The starting design is a 76-residue minibinder that lays its first strand along a strand of the bacterial Tol-pal system-associated acyl-CoA thioesterase and rests a helix beside it.

Target: MFSHSVRIYWEDTDAGGVVYHAQYVAFLERARSEWMRAQGYGQDLLRREYGLLFAVRAMQLDFLKPARLDDALEVTARVRECRRASLVFGQQIRRGPDLLLTAQVRVAALGIDFRPAPIPQPLYDELNALVENDE

Starting binder: GKDERSKIVIEFSYDKDGDPYSLTIQAESDSPFLSESVKEIISAFKGKKNLKWVLKEEKYYKEDGKNNPLYIFESR

A model of the two together, with the target as the first chain:
Amino acid sequence: MFSHSVRIYWEDTDAGGVVYHAQYVAFLERARSEWMRAQGYGQDLLRREYGLLFAVRAMQLDFLKPARLDDALEVTARVRECRRASLVFGQQIRRGPDLLLTAQVRVAALGIDFRPAPIPQPLYDELNALVENDE
Amino acid sequence: GKDERSKIVIEFSYDKDGDPYSLTIQAESDSPFLSESVKEIISAFKGKKNLKWVLKEEKYYKEDGKNNPLYIFESR
């Protein structure tokens, strides 16, 4: 299972060492970006070579337990659904065995003009083959 | 409590130039800090154009005996 590691620093937290909710959104985005990079599609390559961007269109977040200063987190990402111009990611944030957050994130594929654009066929085929329905 | 849960659903509307112009947040939470959490989350969506989100509507609807907020923000 793909995972992106994050260490919590003071900059991520309030004065009491509790992680800001906004930081979880950033961690989720990093994990999706690194997942795409692992498939061979870094953000800069997608933009320059394919004229393609992904933007969040919808997000469902379930905050279960807080993260705190100096926690080591694992942020997962997997594709739940692949359409011609959008993807749904399923994601989790864990601290060891503890599940802190779950997310489902729909991202839209856009051209550099920020209008909907189809995912190029080779990329679509790769993403669609990686769809995981149960987990 | 320590096991306090929040569920937040966020949806974006984009204009013809591809800029996000509206953001709707629907929340289910027992936390007294929900509005601050929403403001924090919105700050994560400044986007590439450093958008500023302004609260336009705050509605509450009752479901299963709870008031669940709906926030509508617009960019400027």

Binder S6, I8, I10 and F12 make backbone hydrogen bonds with target F63, L61, M59 and R57, respectively. Binder S37, E40, I41, A44 and F45 cover a patch that includes target Y20, H21, A22 and V25. All structures and effects on binding here are computed predictions, not measurements.

## Trial 1

What does S6M do in the binder's first strand? The modelled interaction gets stronger. Methionine keeps serine's backbone hydrogen bond and packing with target F63 and also reaches H21, which binder S37 releases. The longer, nonpolar side chain probably suits these two rings. S6M enters the baseline.

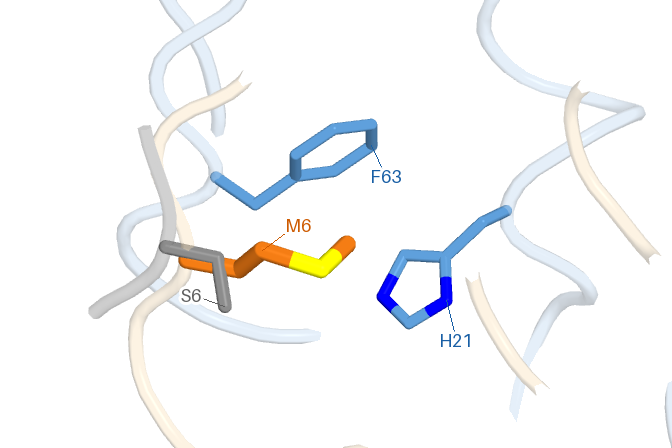
S6M beside target H21 and F63, with the old side chain gray, the new one orange and target residues blue. In every panel, a dashed line is a polar contact in that particular model; a bond that most other predictions lack is treated as absent in the text.

## Trial 2

How does K2N/V38A fare? It weakens the modelled interaction. Binder position 2 loses a salt bridge to target D14 and contact with V18, while position 38 has no steady partner either way. The lost charge pair is a plausible cause, though neither mutation is isolated.

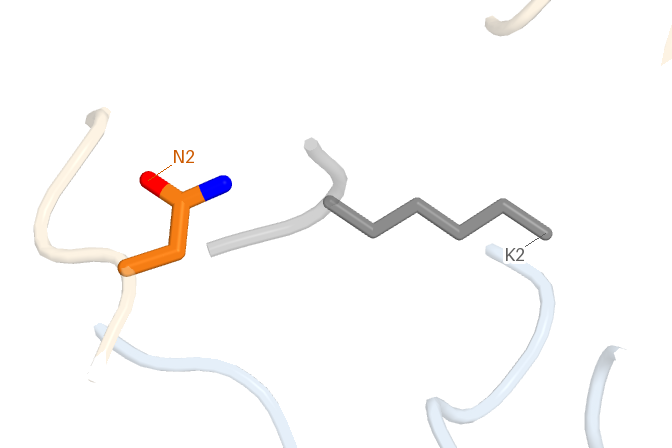
K2N, with the old binder laid onto the new pose and no target residue close enough to draw.

## Trial 3

What follows from M6P? The predicted interaction becomes much weaker. Proline retains packing and a backbone hydrogen bond with target F63 but gives up H21, and binder A44 loses target A22. Besides being shorter, proline restricts the backbone and may distort the strand.

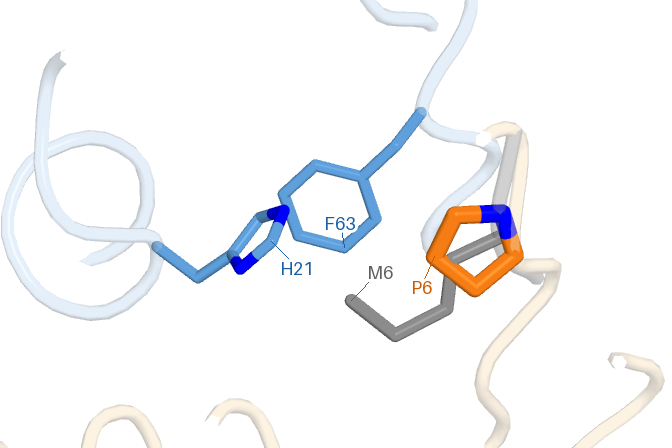
M6P with target H21 and F63.

## Trial 4

What happens with E40F/F45P? The modelled interaction is far weaker, and the binder can no longer be placed reliably. In the baseline, E40 hydrogen-bonds to the backbone of target H21, and F45 lies against target V25 and M59. Disturbing either site could be responsible.

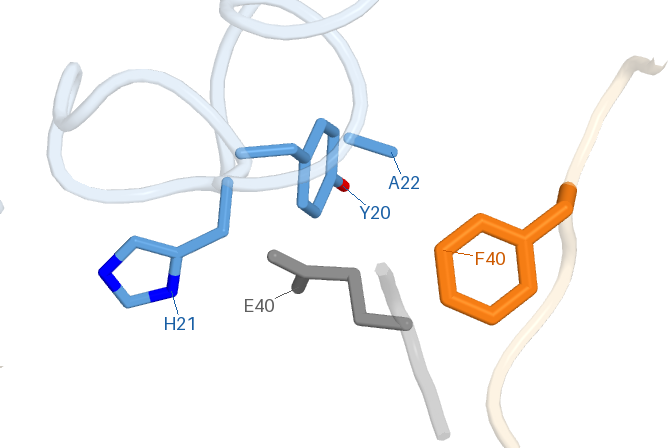
E40F laid onto the earlier design's pose, with target Y20, H21 and A22.

## Trial 5

Where does I41L/G47Y lead? To a stronger modelled interaction. Binder L41 keeps isoleucine's contact with target H21 but not F63, Y47 newly grazes target V56, and E40 gains a hydrogen bond to the backbone of target A22. The helix may sit better, though the credit cannot be divided. Both mutations are kept.

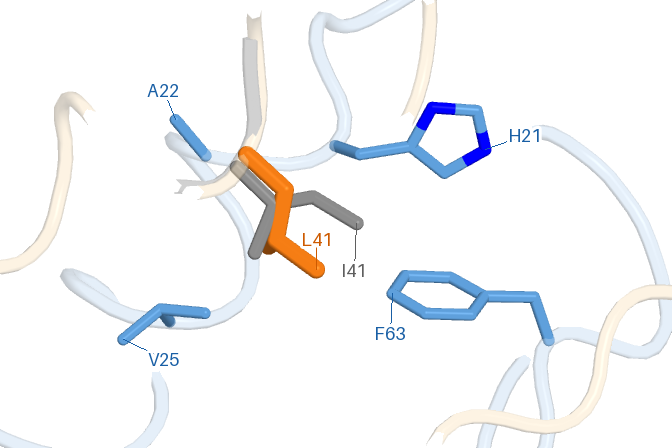
I41L among target H21, A22, V25 and F63.

## Trial 6

What does E40S change? The modelled interaction stays about level. Serine preserves the hydrogen bonds to the backbone of target H21 and A22, while losing glutamate's packing against them and Y20. Those bonds may suffice in this setting. The baseline retains E40.

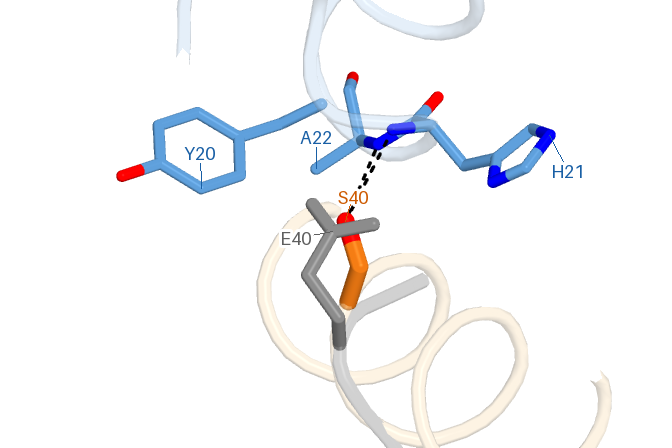
E40S with target Y20, H21 and A22.

## Trial 7

How about S37M/F45Y? The predicted interaction weakens. Binder M37 reaches target H21 and F63, where serine only brushed H21, and Y45 keeps phenylalanine's partners, target V25 and M59. However, binder E40 loses its bond to target A22. Tyrosine's hydroxyl may suit this nonpolar patch poorly, or methionine may shift the helix.

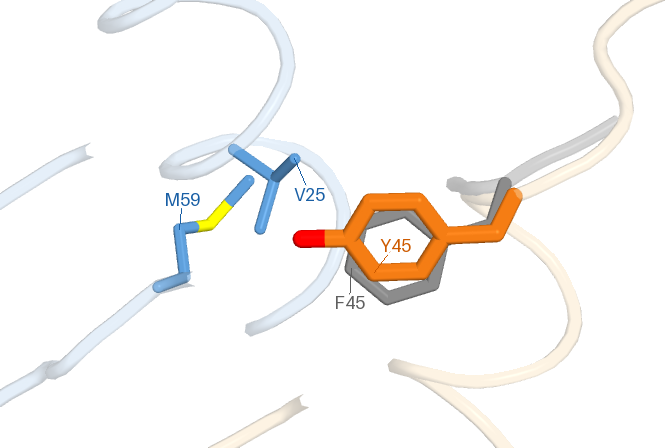
F45Y against target V25 and M59.

## Trial 8

What comes of K7R/G18P? The pair strengthens the modelled interaction. Where lysine simply rested against target D62, arginine adds a salt bridge and hydrogen-bonds to target Q60, although binder R5 loses its own bridge to D62. Proline settles against target F114, which glycine hardly reached. Either gain could matter, and both mutations carry forward.

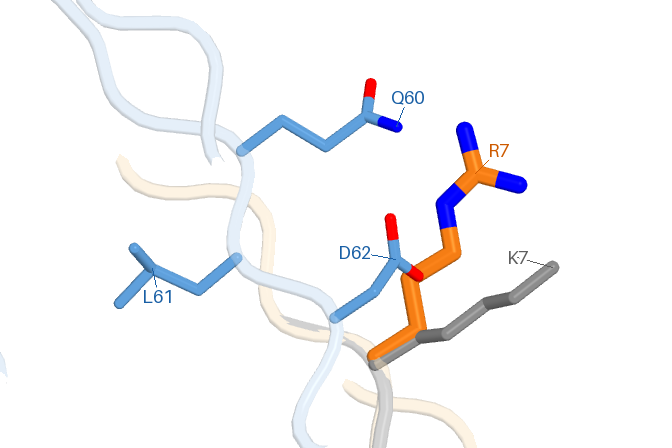
K7R beside target Q60, L61 and D62.

## Trial 9

What is the effect of V9N/L51K? The modelled interaction grows stronger. Binder V9 leaned on target Q60, whereas asparagine only skims M59 and Q60, and position 51 has no steady contact before or after. The contacts do not explain the gain. Both mutations join the baseline.

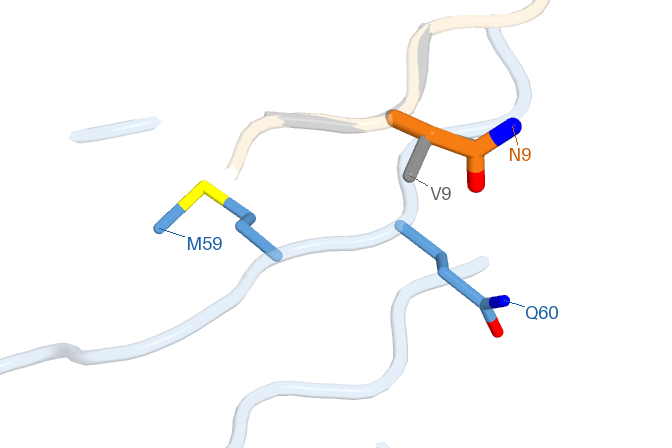
V9N near target M59 and Q60.

## Trial 10

How does E40S fare on this baseline? Here the modelled interaction gets weaker. Glutamate's packing and backbone hydrogen bonds give way to glancing contact with target Y20, H21 and A22. Compared with trial 6, this suggests that serine's ability to stand in depends on the rest of the binder.

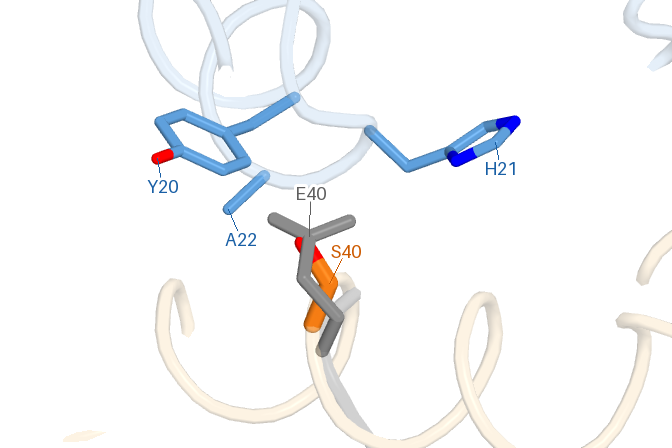
E40S beside target Y20, H21 and A22.

## Trial 11

What does S43K/K48L do? It leaves the predicted interaction much weaker. Binder S43 only brushed target A22, and neither new residue has a steady partner. Nearby, binder E40 loses its packing against target H21 and its bond to A22, so the harm may be indirect.

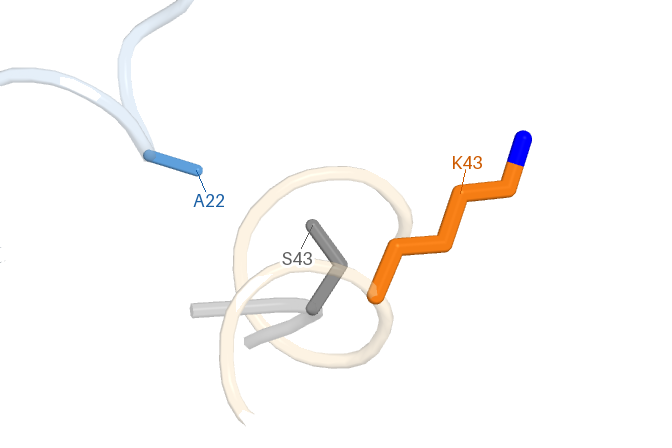
S43K near target A22.

## Trial 12

What happens with A44L? The modelled interaction weakens. Leucine touches target A22 and V25 as alanine did, but binder E40 and L41 lose packing against target H21, and L41 also loses target L61. The extra bulk probably props the helix away from the surface.

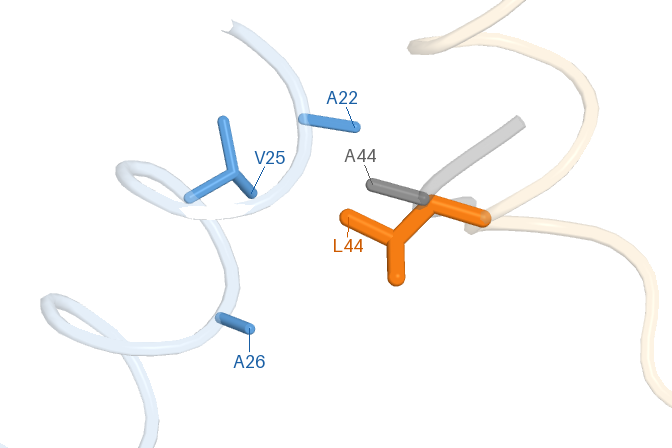
A44L with target A22, V25 and A26.

## Trial 13

How does E36L turn out? The predicted interaction is weaker. Neither side chain steadily contacts the target, although binder L41 loses target F63, a contact it has in the current baseline. Removing a charge may alter the helix, but the cause is uncertain.

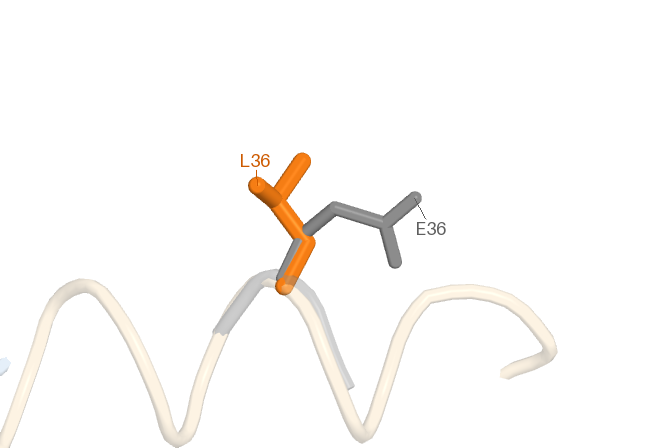
E36L, with no target residue close enough to draw.

## Trial 14

What follows from K2N/P18G? A weaker modelled interaction. Binder position 2 trades its salt bridge to target D14 and packing against V18 and H21 for a faint touch on P66. Glycine gives up most of proline's contact with target F114. Both losses may contribute.

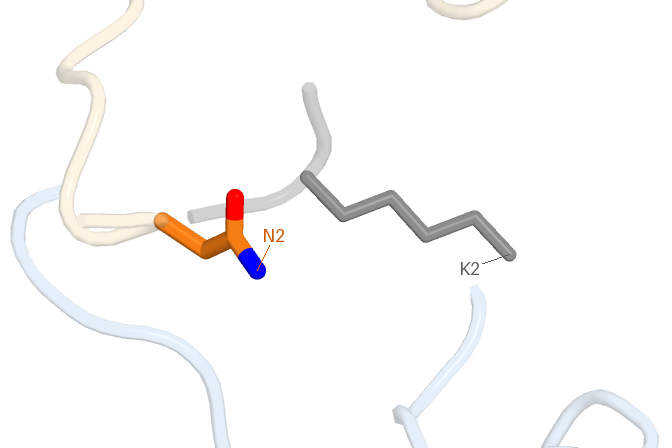
K2N, with the old binder overlaid on the new pose and no target residue within drawing range.

## Trial 15

What about S43K/W53P? The modelled interaction gets far weaker. Neither new residue steadily contacts the target, and binder L41 loses target L61. Proline might disrupt the binder's third strand, where tryptophan had no target partner either. S43K also appeared in trial 11 but is not tested alone.

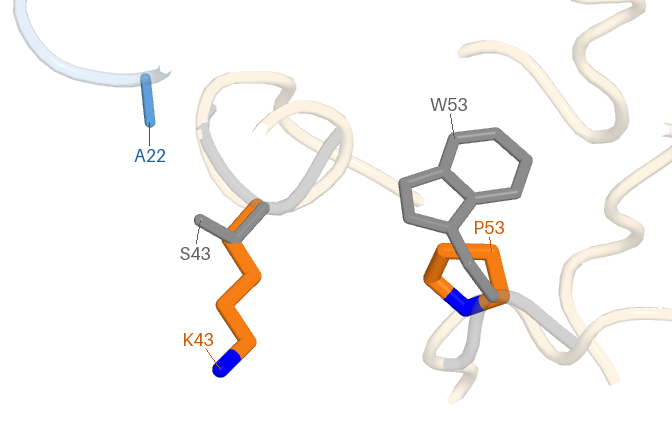
S43K/W53P with target A22.

## Trial 16

Where does E4D/E40S lead? The predicted interaction weakens. Binder position 4 only grazes target F63 either way. Serine keeps the bonds to the backbone of target H21 and A22 but loses packing against Y20 and H21, suggesting that glutamate's longer chain contributes too.

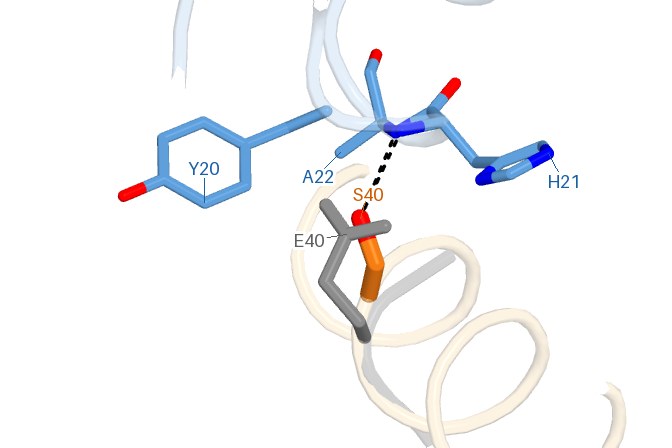
E40S next to target Y20, H21 and A22.

## Trial 17

What comes of E36L/V54I? The modelled interaction comes out weaker. Neither position has a steady target contact before or after, so the contacts offer little explanation. E36L alone had a similar effect and may account for this one.

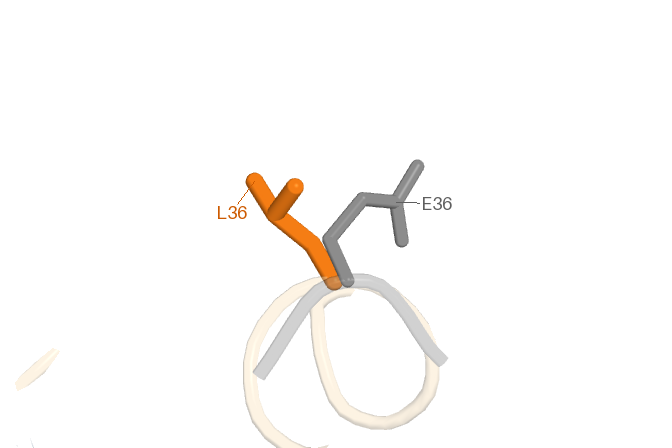
E36L, with no target residue near enough to show.

## Trial 18

How does E40S/Y60N fare? It weakens the modelled interaction. Serine again keeps the hydrogen bonds without packing against target Y20 and H21, and binder L41 loses target F63. Binder position 60 has no steady target contact, though replacing its aromatic ring could affect the fold.

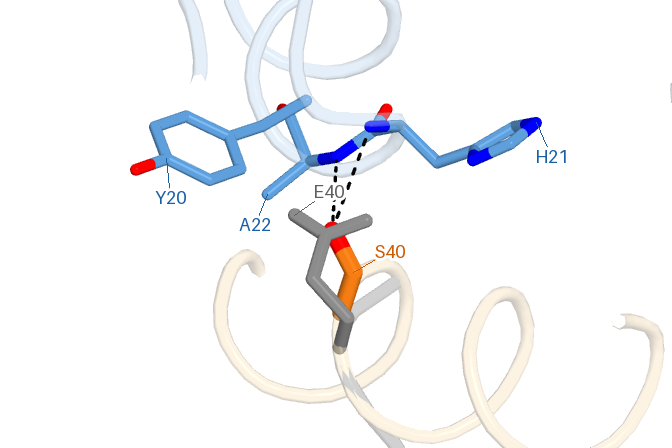
E40S alongside target Y20, H21 and A22.

## What this target wants

The best design is the baseline from trial 9, S6M/K7R/V9N/G18P/I41L/G47Y/L51K, whose modelled interaction is far stronger than the starting design's and whose interface is confidently predicted.

Final binder: GKDERMRINIEFSYDKDPDPYSLTIQAESDSPFLSESVKELISAFKYKKNKKWVLKEEKYYKEDGKNNPLYIFESR

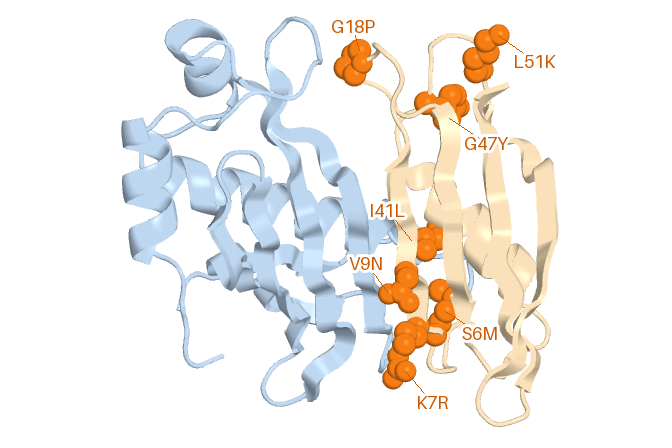
The final complex, with the target pale blue, the binder pale orange and side chains that differ from the start as orange spheres.

The predictions favor a binder strand that pairs with target R57 through F63 using positions 6, 8, 10 and 12. Along it, they favor a long nonpolar side chain at 6, against target H21 and F63. Aromatic binder F12 and Y14 cover target A55 through A58, though neither was varied. Positive charges at binder 2 and 7 meet target D14 and D62, and binder P18 meets target F114, but support for these comes only from paired mutations.

On the binder's helical side, the favored arrangement has glutamate at 40, which packs against target Y20 and H21 and bonds to the backbone of H21 and A22. It also has leucine at 41 against target H21, L61 and F63, a small residue at 44 facing target A22 and V25, and phenylalanine at 45 over target V25 and M59.

The predictions argue against proline at binder 6, bulk at 44 and leucine at 36, and serine at 40 is at best neutral. Proline at 45 or 53 and lysine at 43 are also suspect, although each was tried only with another mutation.